Client: My target is thioredoxin from Deinococcus: MTTSARAPRPFLPDLDLSGLVIIDFWAPWCAPCRALTPVLEQFAAIGQVRVVKVNLDEHPELDDVLNIHAIPTLILAQDGIELARQVGALTYPQLQGWVEEHQRAPS
My starting design is an 87-residue minibinder: PEEEELELEENPNLYALPEIRELMRRLRRYYRFFEENGDGEAVRFIEYFMEEGLYKVTSFREFKREMREFLEILEREKERVIRELAQ

A model of the two together, with the target as the first chain:
């Protein structure tokens, strides 16, 4: 395993953030977070984007480090590099559109 | 900022973290207090609230209201425990 000089360090180094990933920052007591989970599962089943879930109850200061002020917050990342953020739960069509709009790295 | 806070409170698709973190910090202080003073019933009550009670709410406004009401209950229980220790 070699560190990539082109990618920032993963903020969760035990997670595989290679490729195109949606990172879902959530908490179990958060109702809109729970409502988003089946939407993300349906989207991930297509196989084009992986979903990684980060439970903020298990990482008590991570929201400050990442400047997250509301949950759920989705980060779309390519090889550990953030492409876009979406604050709040989405419907499946909204999620699909968001990913399609942002899946290319900004130049 | 007051308009931004109102929009966050009314948004059904999110919970705003800063206010929740403050409420949770207060809850954890009560948890430690009751744990240190041997009030196992209060400790279990807090655990139930966190694991079951908060899951029943469906909005950020309701979440905050339930948390604040619960913290008021815990404050009264803390005052009772303190009075008993002072005897």
């Amino acid at each position: 395993m070699t560190t990539s000089a082109r990618a920032p360090r993963p903020f969760l180094p035990d997670l595989d953030l290679s490729g195109l990933v949606i990172i879902d920052f959530w908490a179990p007591w958060c109702a809109p977070c729970r409502a988003l989970t089946p939407v993300l599962e349906q989207f991930a089943a297509i196989g084009q984007v992986r979903v990684v879930k980060v439970n903020l109850d298990e990482h008590p200061e991570l929201d400050d480090v990442l400047n997250i002020h509301a949950i759920p917050t989705l980060i779309l990342a390519q090889d550990g590099i953030e492409l876009a953020r979406q604050v709040g739960a989405l419907t499946y069509p909204q999620l699909q559109g968001w990913v399609e709009e942002h899946q290319r790295a900004p130049s | 900022p007051e308009e931004e806070e109102l929009e966050l409170e009314e948004n059904p698709n999110l919970y705003a973290l800063p206010e929740i973190r403050e409420l949770m910090r207060r809850l954890r202080r009560y948890y430690r207090f009751f744990e240190e003073n041997g009030d196992g019933e209060a400790v279990r009550f807090i655990e139930y609230f966190m694991e079951e009670g908060l899951y029943k709410v469906t909005s950020f406004r309701e979440f905050k209201r339930e948390m604040r009401e619960f913290l008021e209950i815990l404050e009264r229980e803390k005052e009772r425990v303190i009075r008993e220790l002072a005897q």
How does it sit on the target?

Consultant: Every structure and effect I describe is computed, not measured. The binder's loop from Asn13 to Tyr15 forms backbone hydrogen bonds with target Ala89 and Ile71. Binder Leu17 nestles against target Asp63 and the stretch from Ile68 to Ile71, and binder Arg21 makes a salt bridge to that aspartate. The binder's Tyr15, Ile20, Met24 and Phe63 gather around target Trp29, while binder Tyr55 rests on target Pro28 and Arg34.

Client: If we swap binder Leu54 to Trp, should we expect an improvement?

Consultant: No, expect a decline. Leu54, in the second helix, only grazes target Trp29, whereas tryptophan packs against it. That added contact doesn't explain the loss, though the bulk may crowd its neighbours.

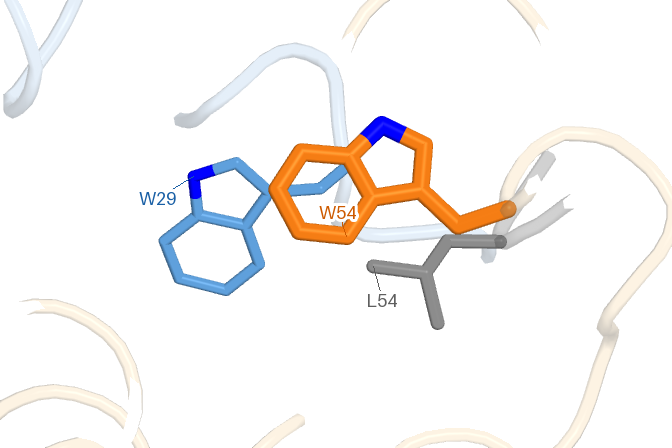
Binder Leu54 to Trp beside target Trp29, with the old side chain gray, the new one orange and the target blue. Throughout, dashed lines are the polar contacts of just the one model drawn; some don't hold up in repeat predictions, and the text doesn't count them.

Client: Would Ala16 to Asp strengthen the binder's grip?

Consultant: No, it weakens the predicted grip. This loop alanine brushes target His69 and Ala70; aspartate brushes only His69, and binder Pro18 stops packing on that histidine. The loop may shift to accommodate the charge.

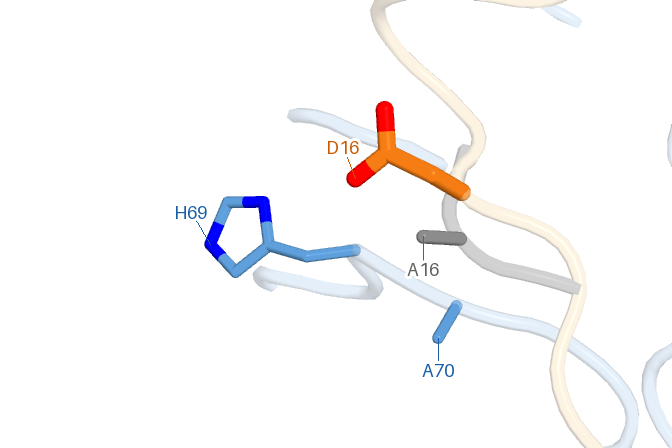
Binder Ala16 to Asp, with target His69 and Ala70.

Client: I'm thinking about Leu17 to Lys for the binder. Worth it?

Consultant: Probably not; binding is predicted to fall sharply. Leu17, in the first helix, fits against target Ile68, Ala70 and Ile71 and bonds to the His69 backbone. The mutant has no reliable placement, plausibly because this greasy patch suits a charge poorly.

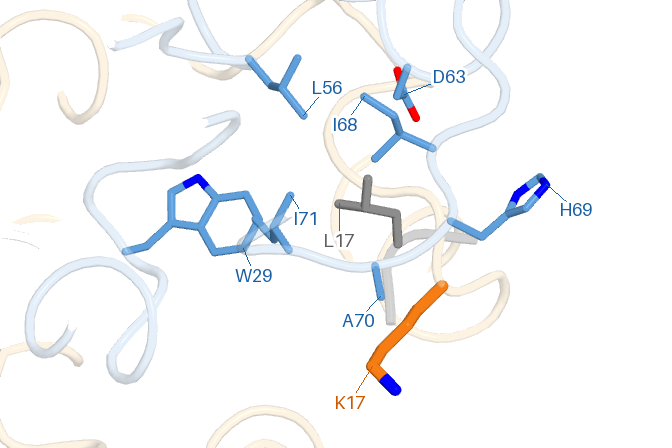
Binder Leu17 to Lys, laid onto the parent's pose, with target Asp63 and Ile68 through Ile71.

Client: What's your best estimate for binder Met24 to Asn with Val57 to Tyr: does it strengthen, weaken or preserve binding?

Consultant: Weakens, by this estimate. The short, polar asparagine loses methionine's contact with target Trp29. Loop residue Val57 skims target Ala31 and Arg34, and tyrosine skims only Ala31. Either swap could be responsible.

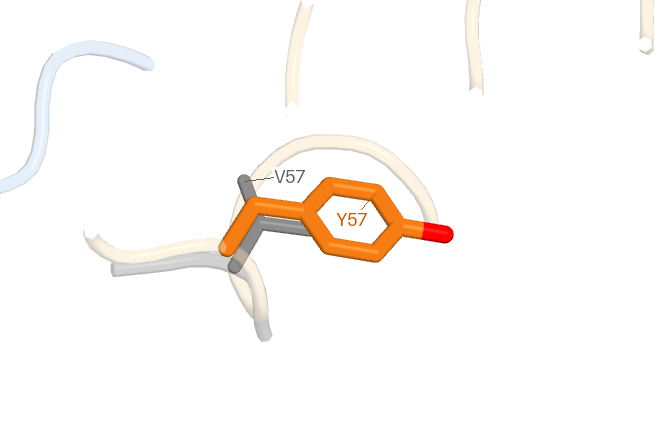
Binder Val57 to Tyr, with no target residue near enough to draw.

Client: Weaker or stronger: the binder with Asn13 to Ile and Arg21 to His?

Consultant: Much weaker, in the prediction. The parent sequence holds target Gly88 and Ala89 through Asn13, and target Asp63 through Arg21. The mutant finds no dependable position. Histidine is probably a poor substitute in a salt bridge, but I can't separate the swaps.

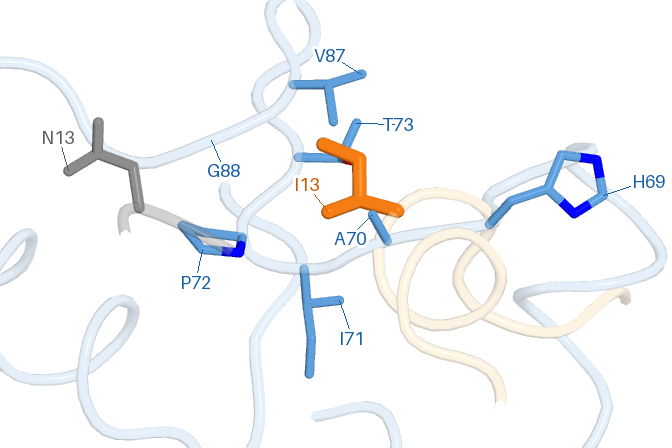
Binder Asn13 to Ile, overlaid on the parent's pose, with target residues including Pro72, Val87 and Gly88.

Client: If we introduce Leu14 to Glu, should the binder improve?

Consultant: No, expect it to do worse. Both side chains lie against target Ala70 from the binder's loop, so the contacts don't show why. A carboxylate may be unwelcome on this largely nonpolar surface.

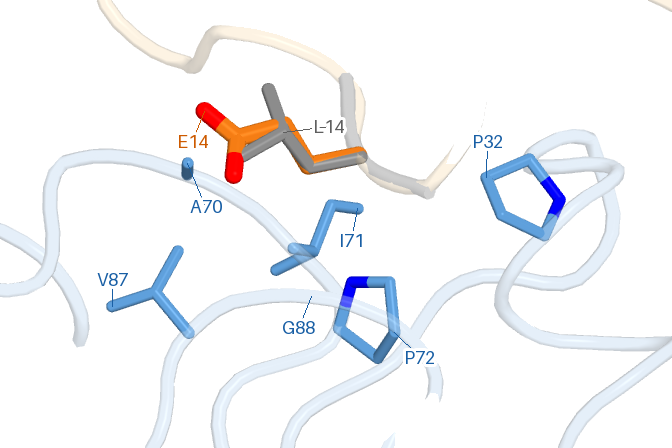
Binder Leu14 to Glu, with target residues including Ala70, Pro72 and Val87.

Client: Would Asn13 to Tyr plus Val57 to Leu tighten the binder's hold?

Consultant: No, the modelled hold is far weaker. Tyrosine meets target Pro32, giving up asparagine's contact with target Gly88 and Ala89, backbone bond included. Leucine grazes target Ala31 and Arg34 as valine does. The visible change is at position 13, but both swaps may contribute.

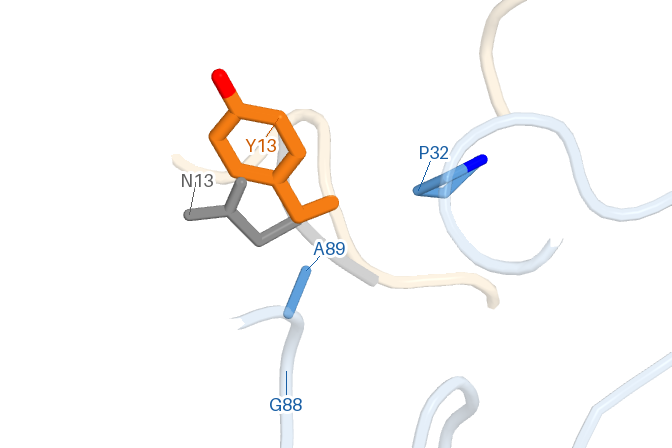
Binder Asn13 to Tyr, with target Pro32, Gly88 and Ala89.

Client: How about Leu17 to Asn in the binder? Is it worthwhile?

Consultant: Probably not; a large drop in binding is predicted. Leucine's seat along target Ile68 to Ile71 gives way to an uncertain placement. Since neutral asparagine fares badly too, I infer that the site needs hydrophobic bulk.

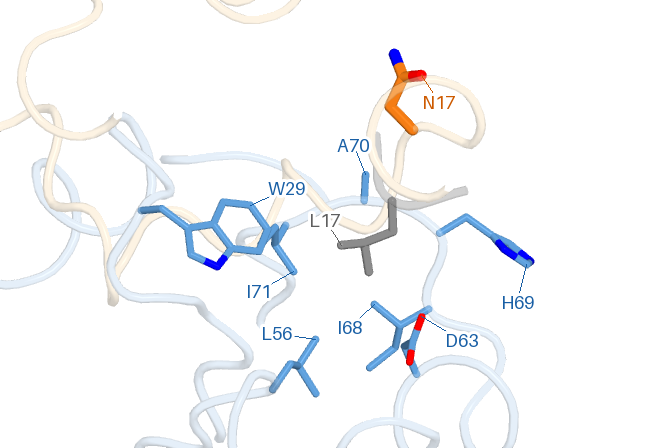
Binder Leu17 to Asn, laid onto the parent's pose, with target Asp63 and Ile68 through Ile71.

Client: By your estimate, does binder Arg28 to Tyr strengthen, weaken or preserve binding?

Consultant: Weakens it greatly, by this estimate. Arg28, in the first helix, has no consistent target contact here, yet the mutant can't be placed with confidence. The contacts leave this unexplained.

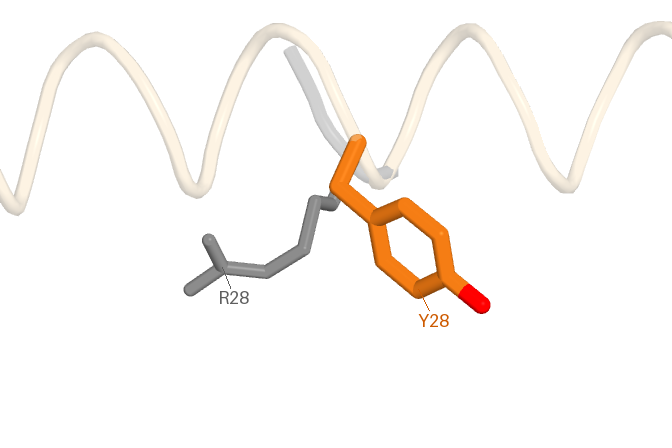
Binder Arg28 to Tyr, overlaid on the parent's pose, with no target residue near enough to draw.

Client: Is the binder weaker or stronger with Leu14 to Ile?

Consultant: Weaker, as modelled. Isoleucine keeps target Ala70 and adds Val87 and Gly88, so lost contact isn't the explanation. Its branching near the backbone may suit the loop less well.

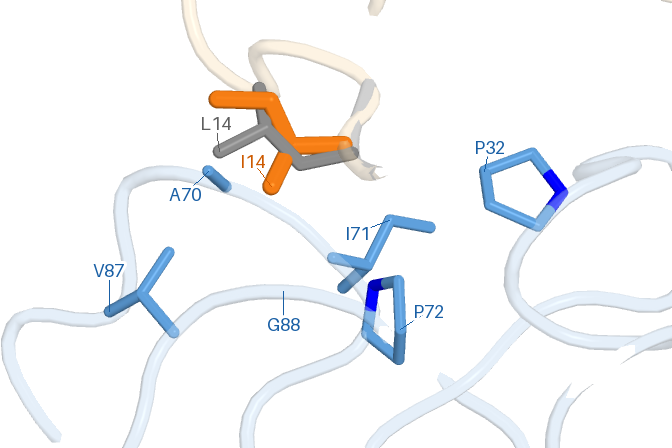
Binder Leu14 to Ile, with target residues including Ala70, Val87 and Gly88.

Client: Should we expect the binder to improve with Val57 to Ala?

Consultant: Yes, improvement is expected, and this becomes the parent sequence. Both residues only brush target Ala31 and Arg34, so the contacts offer no reason. Perhaps a smaller side chain lets the binder's loop settle more easily.

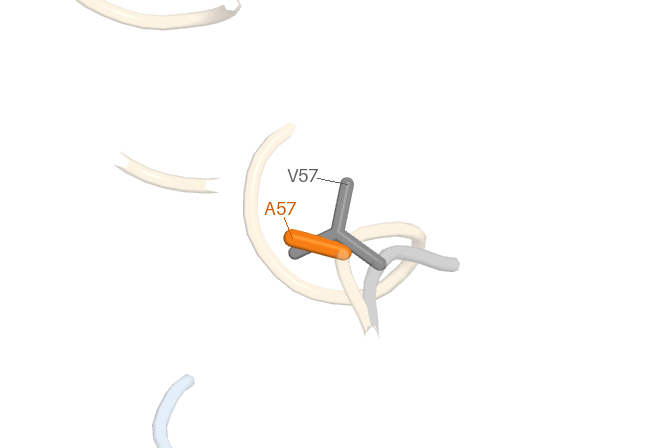
Binder Val57 to Ala, with no target residue near enough to draw.

Client: Would Leu14 to His with Pro18 to Leu make the binder grip harder?

Consultant: No, the predicted grip weakens greatly. Histidine keeps target Ala70 but trades Gly88 for Val87, while Leu18 hardly reaches target His69, where proline rests. Binder Asn13 gains a hydrogen bond to target Ala89, but binder Leu54 slips off target Trp29. Neither swap can be singled out.

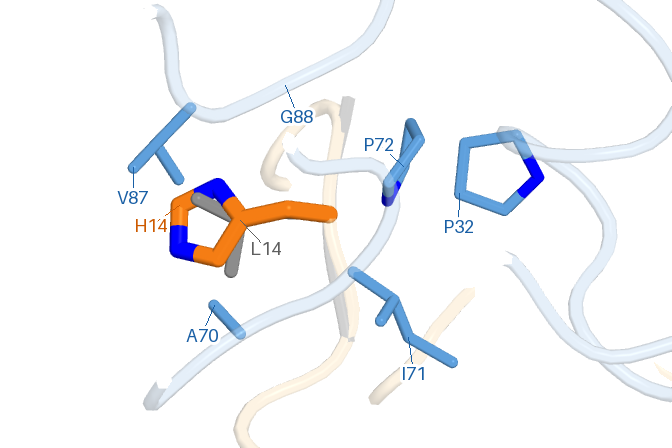
Binder Leu14 to His, with target residues including Ala70, Val87 and Gly88.

Client: I'm considering Ala16 to Asp together with Ile20 to Gly for the binder. Worth it?

Consultant: Probably, yes. A gain in binding is predicted, and both join the parent sequence. Glycine gives up most of isoleucine's contact with target Trp29, and aspartate grazes target Trp29 and His69. Binder Leu17 now reaches target Trp29 and Leu56, and binder Arg21 bonds to the Leu56 backbone. In exchange, binder Leu14 leaves target Ala70, binder Leu54 leaves Trp29, and binder Tyr15 loses its bond to target Ala31.

Glycine may make room for the first helix to reseat. Still, it isn't tested alone, and aspartate alone hurts an earlier parent, so the credit belongs to the pair.

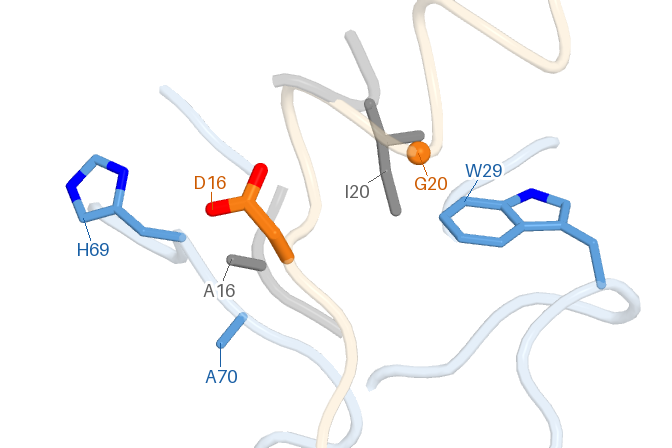
Binder Ala16 to Asp and Ile20 to Gly, with target Trp29, His69 and Ala70.

Client: Could you estimate whether binder Pro12 to Leu with Leu54 to Phe strengthens, weakens or preserves binding?

Consultant: Weakens it severely, by this estimate. Pro12 just skims target Pro32, and Leu54 now lacks a steady partner, yet the mutant has no trustworthy pose. Lost loop rigidity or added bulk could matter; the contacts can't say.

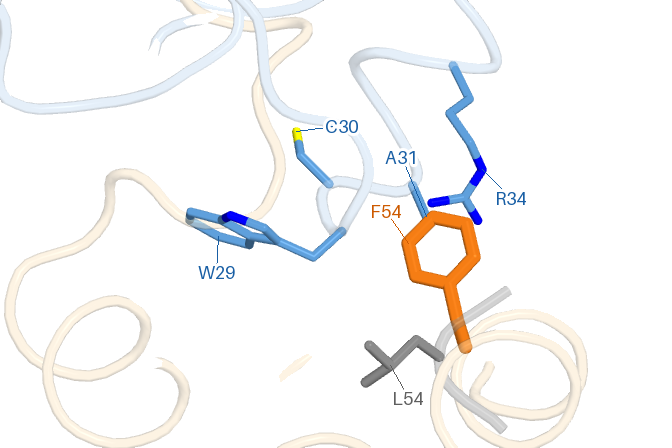
Binder Leu54 to Phe, laid onto the parent's pose, with target Trp29, Cys30, Ala31 and Arg34.

Client: Weaker or stronger: the binder with Pro18 to Arg?

Consultant: Stronger, by prediction, so it enters the parent sequence. Proline leans on target His69, whereas arginine has no stable contact, and binder Leu17 stops packing on target Ile68 and His69. However, binder Leu54 returns to target Trp29. Binder Tyr55 also gains target Ala31 and trades its hydrogen bond with target Arg34 for one to the Pro28 backbone. The benefit appears indirect, through a better seated second helix.

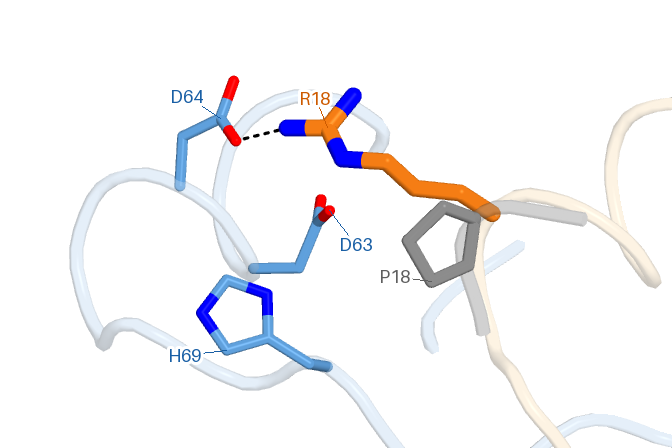
Binder Pro18 to Arg, with target Asp63, Asp64 and His69.

Client: If we introduce Asn13 to Tyr by itself, should we expect a better binder?

Consultant: No, expect a decline. Tyrosine still touches target Ala89 but loses the backbone bond and target Gly88. Binder Leu14 also leaves Gly88, binder Leu54 leaves target Trp29, and binder Tyr55 loses its bond to target Pro28. The large ring may push the loop out of register.

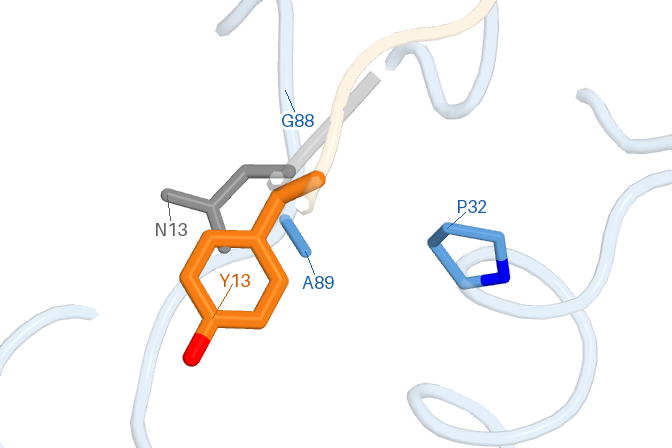
Binder Asn13 to Tyr, with target Pro32, Gly88 and Ala89.

Client: Would Leu54 to Met and Phe63 to Ser strengthen how the binder grips?

Consultant: No, the computed grip is far weaker. Methionine keeps leucine's contact with target Trp29, but serine, in the third helix, loses phenylalanine's. The missing ring is a plausible cause, though this mutant doesn't isolate it.

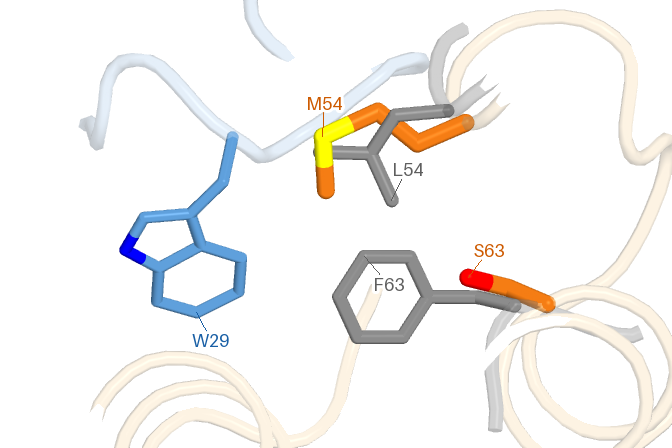
Binder Leu54 to Met and Phe63 to Ser, with target Trp29.

Client: I'm thinking about Phe63 to Tyr for the binder. Worth doing?

Consultant: Not for binding; no real change is expected, so the parent sequence keeps Phe63. Either ring lies against target Trp29, suggesting the hydroxyl is tolerated. Binder Leu17 gains target Ile68 and binder Arg21 gains Trp29, without evident benefit.

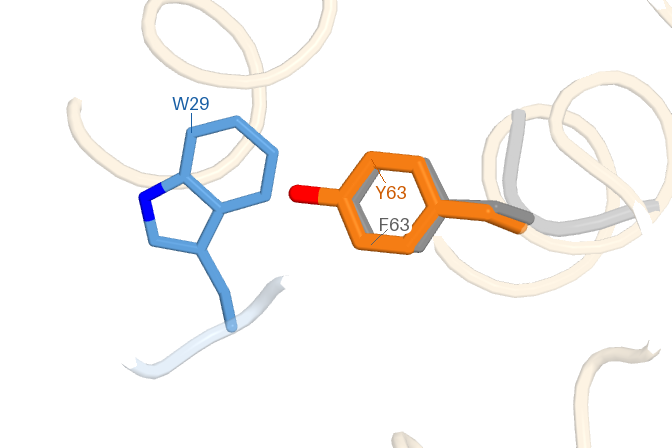
Binder Phe63 to Tyr, with target Trp29.

Client: What's your estimate for binder Met24 to Leu: does it strengthen, weaken or preserve binding?

Consultant: Weakens, by this estimate. Both residues touch target Trp29, but binder Leu54 loses it. Binder Tyr55 drops its bond to target Pro28, and binder Arg28 loses the salt bridge it makes to target Asp57 in this parent. Flexible methionine may fit where branched leucine displaces neighbours.

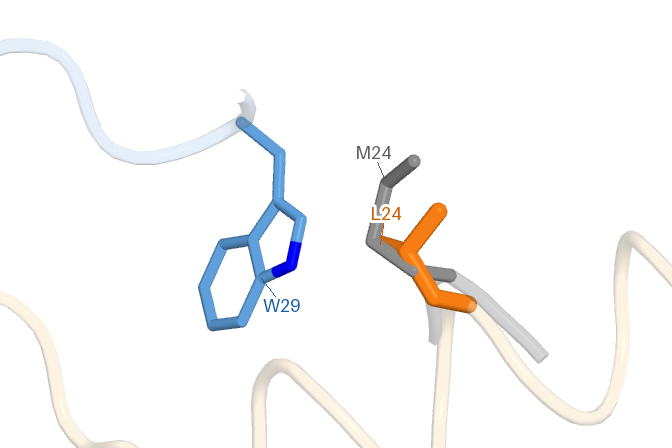
Binder Met24 to Leu, with target Trp29.

Client: Which design comes out best overall?

Consultant: The one carrying Ala16 to Asp, Pro18 to Arg, Ile20 to Gly and Val57 to Ala. It is predicted to bind far better than the start, with a confidently modelled interface.
Its sequence is: PEEEELELEENPNLYDLREGRELMRRLRRYYRFFEENGDGEAVRFIEYFMEEGLYKATSFREFKREMREFLEILEREKERVIRELAQ

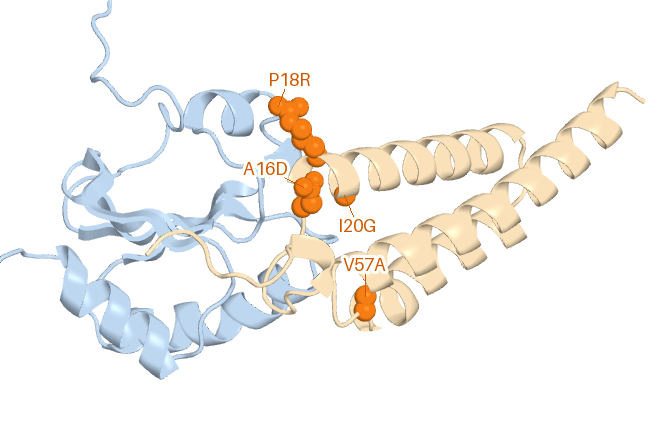
The whole final complex, target pale blue and binder pale orange, with side chains that differ from the start as orange spheres.

Client: So what does this target want from a binder?

Consultant: The predictions favor a hydrophobic collar around target Trp29, built from binder Tyr15, Leu17, Met24, Leu54, Tyr55 and Phe63. They prefer leucine at 17 and 54, methionine at 24, and an aromatic ring at 63. They also favor backbone pairing of binder Asn13, Tyr15 and Leu17 with target Ala89, Ile71 and His69, with leucine kept at binder position 14. Binder Arg21 and Arg28 complement target Asp63 and Asp57.

Around that core, the binder's predicted gains come from alanine at 57, arginine at 18, and glycine at 20 paired with aspartate at 16. The predictions argue against polar residues at 17, tyrosine at 13 or 28, and tryptophan at 54. Judge a swap by the whole interface, because a side chain that touches more of the target can still lower predicted binding.